Researcher: The target is a carrier domain-containing protein from Cyanobacteriota: MIVEEVKQKAQDVILALLPDTNYEVPLLDDSDIFTLGLDSINAMALIFNLQDTFDIKFETSEINFDNFRTFTDIVDLITRKKEKT

The starting nanobody is: ELQLVESGGGLVQAGGSLTVSCAASGFIFDDYIMGWSRQAPGKERELVAYILSGTFIWYEDTVKGRFTISRDNAKNTLYLQMNSLKPEDTAMYYCARVDIDEGMKFYWGQGTQVTVSG

Predicted starting complex, target first:
């Protein structure tokens, strides 16, 4: 899977969980997901939906703001998890 | 003072059933996302089942249809009913509270061991 496919799929998952539909699309690389309105329940739903979408398992030590703060953080983590398969 | 105390682990034969429990104290139980993770020997700790809100529940694929998570808010207790247990379910099972607002932080109990033989 190439990085552009990861970006497109990840963006779709993130946008589906944000409140209301009037966002700037595409997401900027440094967009902070929580500033865009992701609440606590939808933050965990995001993690689960990414696991299902990409057929990957996140370790609990990987679930933190260093890895899940910005769009680029999320894409980088998914890319690394896919490369280990 | 936050405390999570797991219990109910033990040795069980493959195909058997076991329920583990987590008694929670020191916080408003209803306000938090809670769930179960597990760590098998030599492996990383992995998500198993989580309750996000009321009826919004997630299960890891290999436990779907076999495991059931529930919470009793009146008793501040989280449960995991495990059916059709397999040797690969052998692990230390940890109750978790998830604090998204504090950097996506997981608070853990000491764990309860589940061992599936056969």
């Amino acid at each position: 899977m190439i990085v552009e496919e990861v970006k497109q799929k990840a963006q779709d998952v993130i946008l589906a969980l944000l409140p209301d539909t009037n966002y700037e699309v595409p997401l900027l690389d440094d967009s902070d997901i929580f500033t865009l309105g992701l609440d606590s329940i939808n933050a965990m739903a995001l993690i689960f939906n990414l696991q299902d979408t990409f057929d990957i398992k996140f370790e609990t030590s990987e679930i933190n703001f260093d890895n899940f703060r910005t769009f680029t953080d999320i894409v980088d983590l998914i890319t690394r998890k896919k490369e280990k398969t | 003072e936050l405390q999570l105390v797991e219990s109910g682990g033990g040795l069980v034969q493959a195909g058997g059933s076991l329920t583990v429990s987590c008694a929670a104290s020191g916080f408003i139980f209803d306000d938090y996302i809670m769930g179960w993770s597990r760590q098998a020997p030599g492996k990383e700790r992995e998500l198993v089942a989580y309750i996000l809100s009321g009826t919004f529940i997630w299960y890891e694929d290999t436990v779907k249809g076999r495991f059931t998570i529930s919470r009793d808010n009146a008793k501040n207790t989280l449960y995991l009913q495990m059916n059709s247990l397999k040797p690969e379910d052998t692990a230390m099972y940890y109750c978790a509270r998830v604090d998204i607002d504090e950097g996506m932080k997981f608070y853990w109990g000491q764990g309860t061991q589940v061992t599936v033989s056969g």

All structures and effects on binding here are computed, with nothing measured at the bench.

Numbering each chain sequentially, binder Tyr50 in CDR2 rests against target Phe48. What does Tyr50Met do?

Modeller: Predicted affinity falls sharply, so the starting nanobody remains the working design. The candidate has no reliable binding geometry, but a flexible methionine may be a poor substitute for a ring beside Phe48.

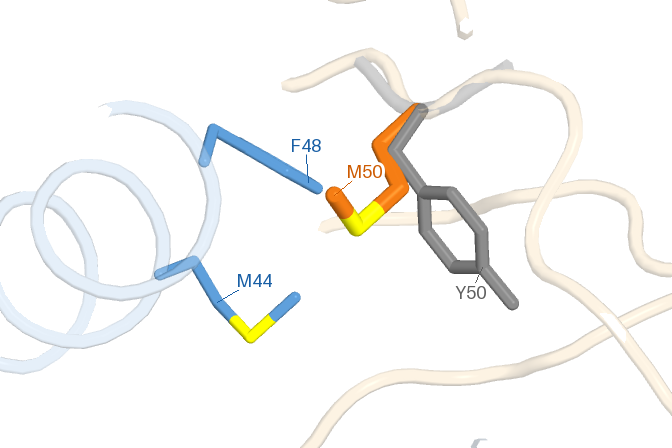
Tyr50Met is overlaid on the earlier pose near target Met44 and Phe48, with the old side chain gray, the new one orange and target residues blue. Each close-up shows one of several predicted models, with close polar atoms joined by dashes; the description keeps to bonds found in a majority of the models.

Researcher: In CDR3, Ile100 touches target Ser40, Ala43 and Met44. How about Ile100Tyr?

Modeller: It is expected to hurt. The new contacts are uncertain, though tyrosine may be too bulky against this helix.

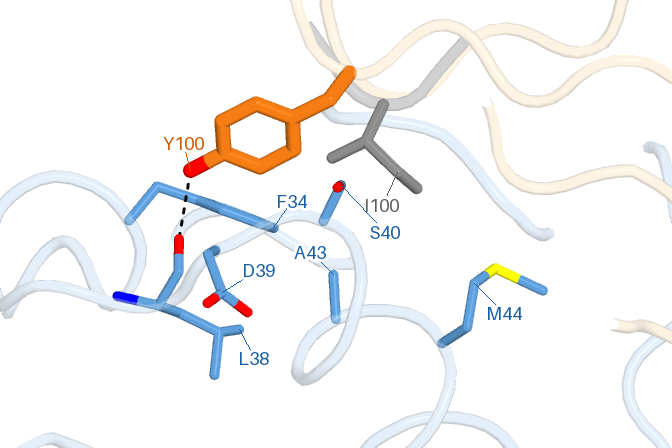
Ile100Tyr is shown with target Phe34, Ser40, Ala43 and Met44.

Researcher: Val98, also in CDR3, meets target Met44. What happens with Val98Asn?

Modeller: Predicted affinity falls. No dependable pose emerges, but a polar amide plausibly pays a price for shedding water beside methionine.

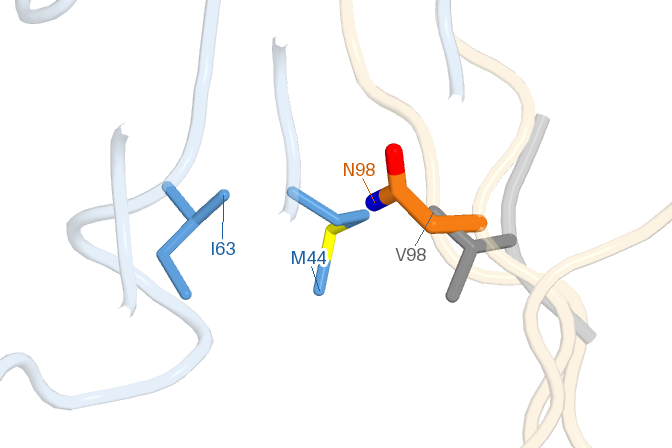
Val98Asn appears beside target Met44 and Ile63.

Researcher: Back at the contact with target Phe48, what about Tyr50Phe?

Modeller: That is expected to hurt badly. Only the hydroxyl is removed, which suggests it matters, although neither the starting contacts nor this candidate's uncertain structure explains why.

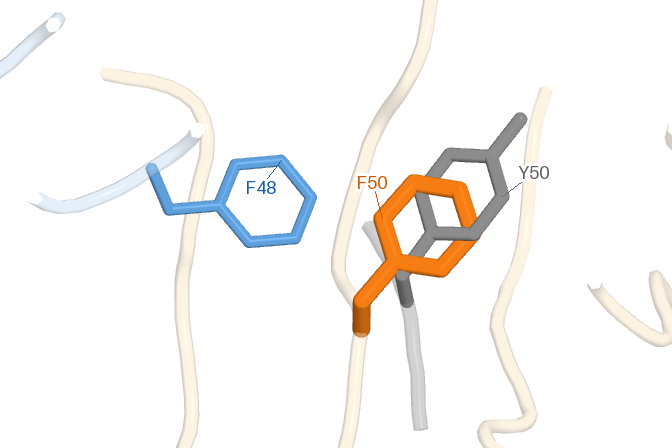
Tyr50Phe is drawn with target Phe48.

Researcher: CDR3's Phe106 lies against target Ile63. How does Phe106Met fare?

Modeller: Predicted affinity drops. Methionine's placement is unclear; it is hydrophobic too, but may lack the broad, rigid face this contact needs.

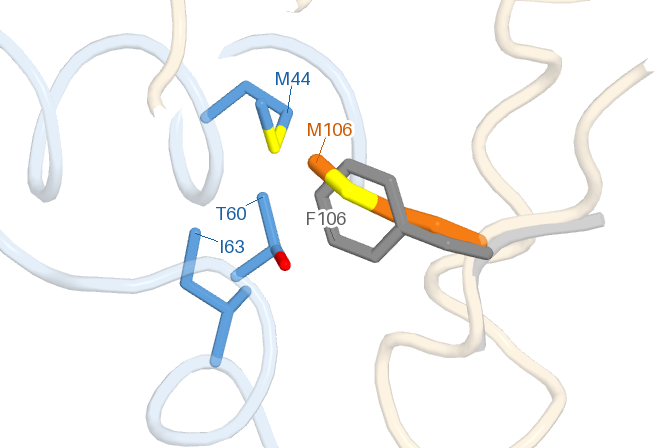
Phe106Met is shown near target Met44, Thr60 and Ile63.

Researcher: Ile33 in CDR1 contacts target Ile41 and Met44. What follows from Ile33Phe?

Modeller: A fall in predicted affinity. The complex is too uncertain to read, but a ring might crowd a space that accommodates isoleucine.

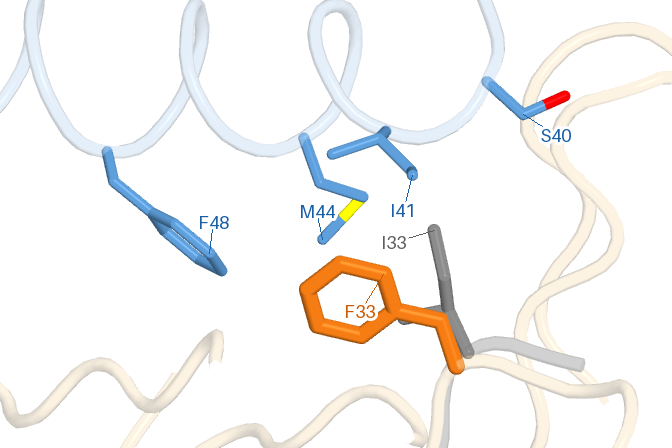
Ile33Phe appears with target Ser40, Ile41, Met44 and Phe48.

Researcher: Gly103 in CDR3 only grazes target Asn64 and Phe65. What does Gly103Arg do?

Modeller: The replacement is expected to hurt. No new contacts can be trusted, and the loop may need glycine's small size or backbone freedom.

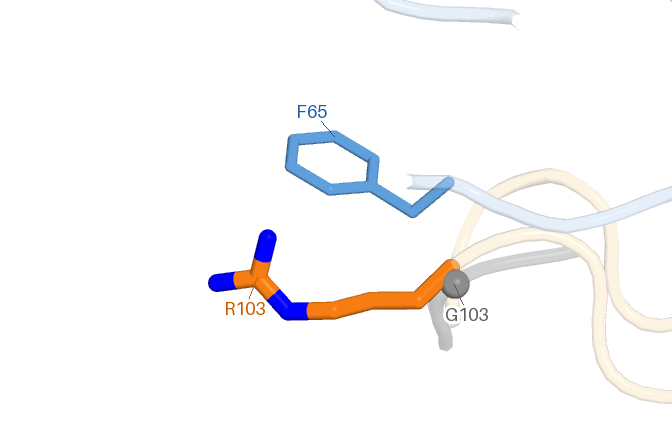
Gly103Arg is drawn beside target Phe65.

Researcher: And Ile100Leu, where the isoleucine meets target Ser40, Ala43 and Met44?

Modeller: Predicted affinity falls, with the binding geometry unresolved. Leucine has the same volume but branches farther from the backbone, so shape probably matters here as well as size.

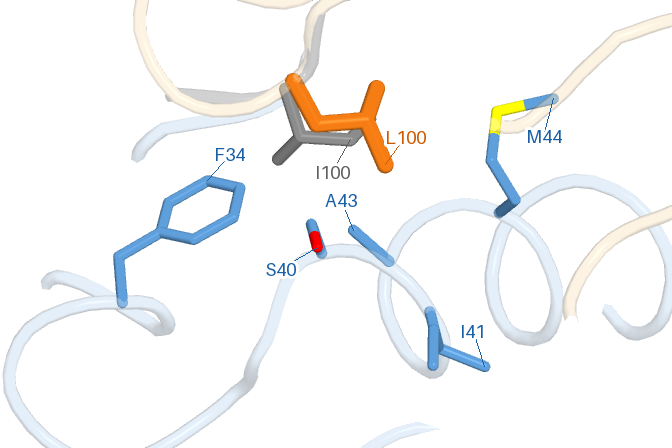
Ile100Leu is shown among target Phe34, Ser40, Ile41, Ala43 and Met44.

Researcher: What about Gly103Ala, at that glancing contact with target Asn64 and Phe65?

Modeller: Even one methyl group is expected to hurt. Without a firm pose, crowding and restricted loop geometry both remain possible explanations.

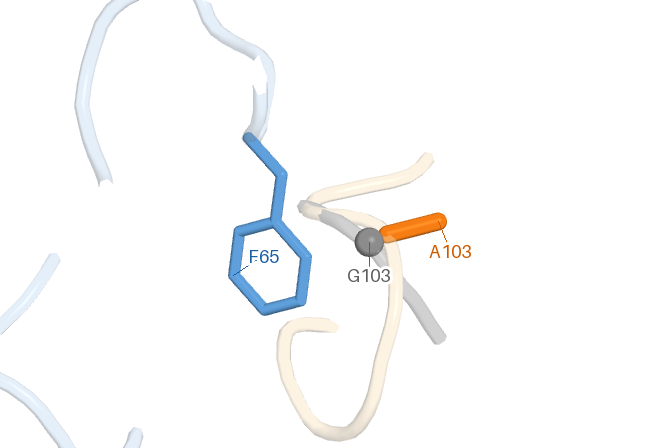
Gly103Ala appears next to target Phe65.

Researcher: Leu52 in CDR2 touches target Ile41, Met44, Ala45 and Phe48. How does Leu52Ile compare?

Modeller: It lowers predicted affinity. Its contacts cannot be assigned, but branching next to the backbone may fit poorly here.

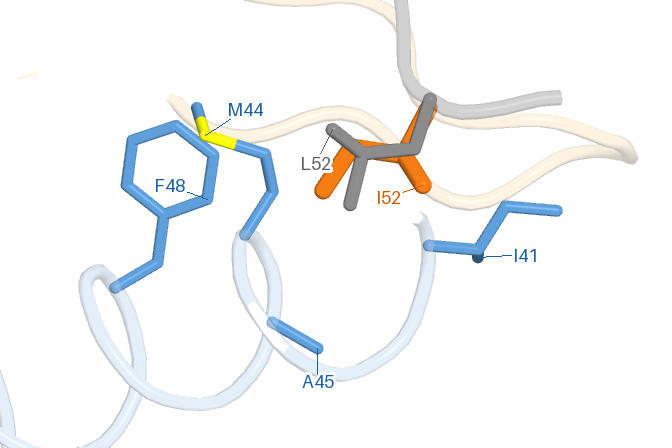
Leu52Ile is drawn with target Ile41, Met44, Ala45 and Phe48.

Researcher: Tyr50Trp changes the ring that faces target Phe48. What is the result?

Modeller: A steep fall in predicted affinity, and no trustworthy pose. The indole may be too large, and being aromatic is apparently not enough.

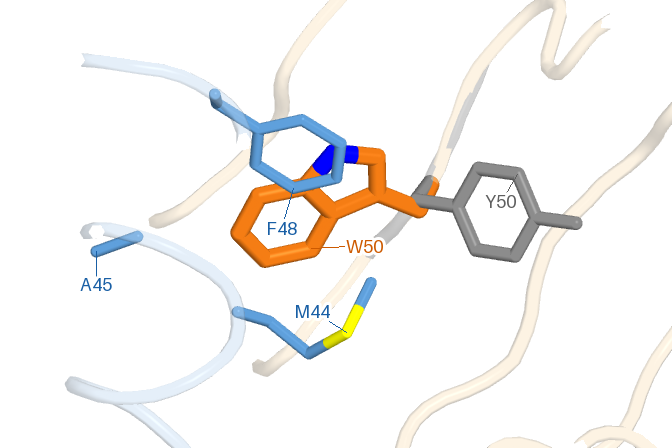
Tyr50Trp is overlaid on the earlier pose beside target Met44, Ala45 and Phe48.

Researcher: What does Ile33Thr do at the contact with target Ile41 and Met44?

Modeller: It is expected to hurt. The structure is uncertain, but threonine is smaller and more polar. Together with the phenylalanine candidate, this suggests a need for a medium-sized hydrophobic side chain.

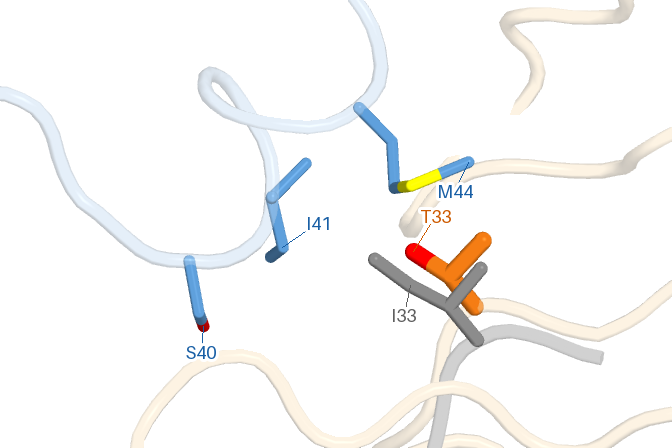
Ile33Thr is shown near target Ser40, Ile41 and Met44.

Researcher: And Tyr50Arg, replacing the tyrosine against target Phe48?

Modeller: Predicted affinity falls a long way. Arginine cannot be placed reliably, and its charge probably suits this nonpolar patch poorly. Tyrosine's particular shape and hydroxyl seem hard to replace.

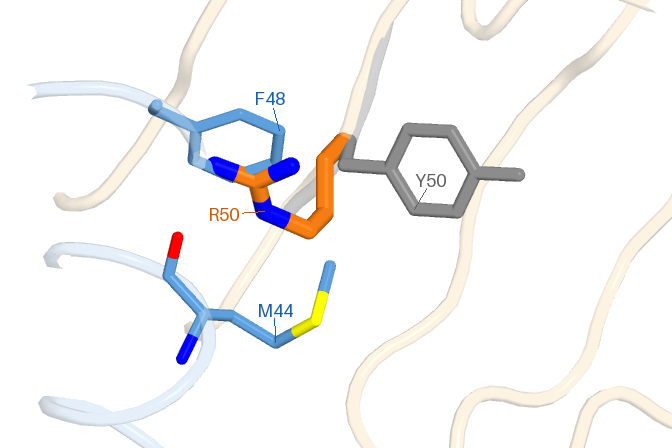
Tyr50Arg is overlaid on the earlier pose with target Met44 and Phe48.

Researcher: How does Phe106Leu fare, where the ring meets target Ile63?

Modeller: It is expected to hurt, leaving the working design unchanged. The pose is doubtful, but leucine, like methionine, may fail to reproduce the ring's flat packing surface.

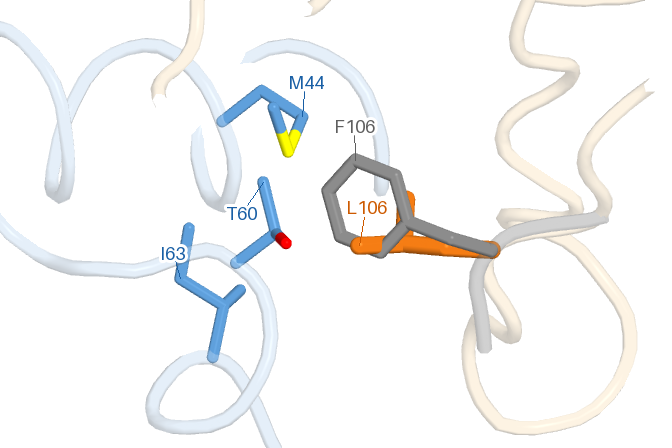
Phe106Leu is overlaid on the earlier pose near target Met44, Thr60 and Ile63.

Researcher: Trp58 in CDR2 leans on target Phe48. What happens with Trp58Leu?

Modeller: Predicted affinity rises, and this candidate becomes the working design. Leu58 keeps target Phe48 and adds Met44 and Ala45, while binder Tyr50 also reaches Met44. Meanwhile, binder Leu52 loses target Phe48, and binder Phe56 loses target Ala45. The smaller side chain may let CDR2 settle more comfortably against the helix.

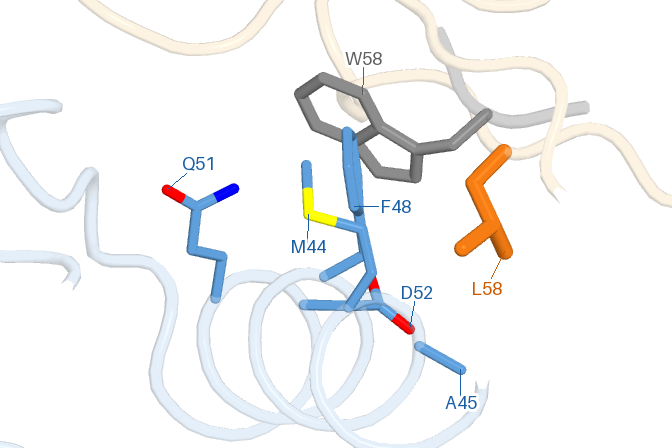
Trp58Leu appears with target Met44, Ala45, Phe48, Gln51 and Asp52.

Researcher: Binder Leu52 now touches target Ile41 and Met44. What about Leu52Phe?

Modeller: It is expected to help, and joins Trp58Leu in the working design. Phe52 touches only target Ile41, so the contacts alone do not explain the gain. Perhaps the ring fits that side chain more closely.

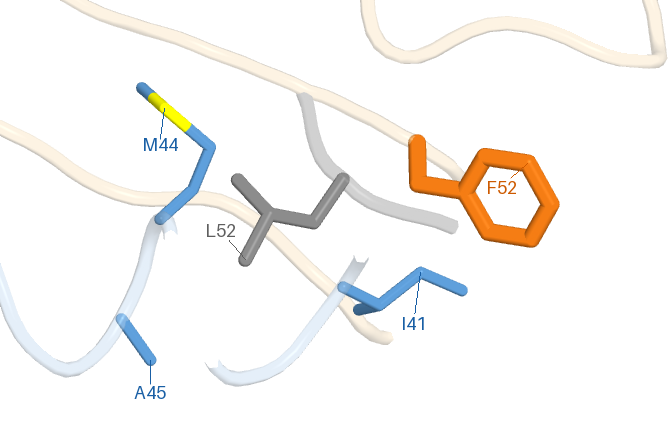
Leu52Phe is drawn beside target Ile41, Met44 and Ala45.

Researcher: How does Val98Phe fare, where the valine meets target Met44?

Modeller: Predicted affinity rises, and the replacement is kept. Phe98 spans target Ala43, Met44 and Ile47. Binder Ile100 leaves Met44 but gains target Phe34 and Asp39, plus a backbone hydrogen bond to target Ser40. Binder Asp101 loses its hydrogen bond to Ser40, and binder Leu58 loses target Ala45. The ring probably fills hydrophobic space that valine leaves open and asparagine suits poorly.

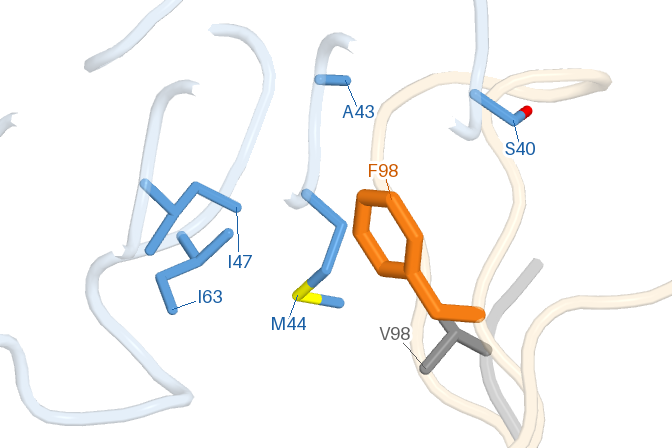
Val98Phe is shown with target Ser40, Ala43, Met44, Ile47 and Ile63.

Researcher: Which candidate comes out best overall?

Modeller: The one combining Trp58Leu, Leu52Phe and Val98Phe, whose predicted affinity is far above that of the start. Its sequence is: ELQLVESGGGLVQAGGSLTVSCAASGFIFDDYIMGWSRQAPGKERELVAYIFSGTFILYEDTVKGRFTISRDNAKNTLYLQMNSLKPEDTAMYYCARFDIDEGMKFYWGQGTQVTVSG

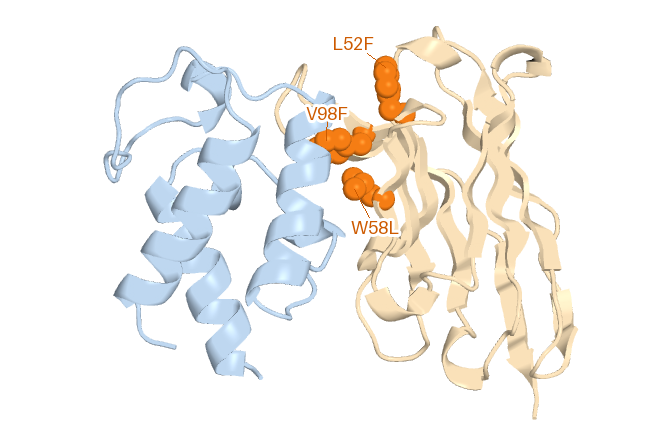
The whole complex shows the target in pale blue and the binder in pale orange, with the Leu52Phe, Trp58Leu and Val98Phe side chains as orange spheres.

Researcher: What does this target want from a binder?

Modeller: The predictions favor closely fitted hydrophobic cover for the target helix bearing Ile41, Met44, Ile47 and Phe48. On the binder, that means tyrosine at 50, phenylalanine at 52 and 98, leucine at 58, and isoleucine at 33 and 100. They also favor a ring at binder position 106, against target Met44 and Ile63, and glycine at binder position 103.

Other modelled contacts are untested by any replacement. Binder Met104 nestles among target residues including Phe34, Ile63, Phe65 and Phe68. In the nanobody framework, Leu47 and Trp108 touch target Thr60, Arg45 forms a backbone hydrogen bond with it, and Glu60 makes a salt bridge to target Lys57.

Above all, the predictions argue against replacing binder Tyr50, even with phenylalanine. They also disfavor small polar side chains at 33 and 98, aromatic rings at 33 and 100, adding a side chain at 103, and treating leucine and isoleucine as interchangeable at 52 or 100. The favored size depends on the position: smaller at 58, larger at 52 and 98.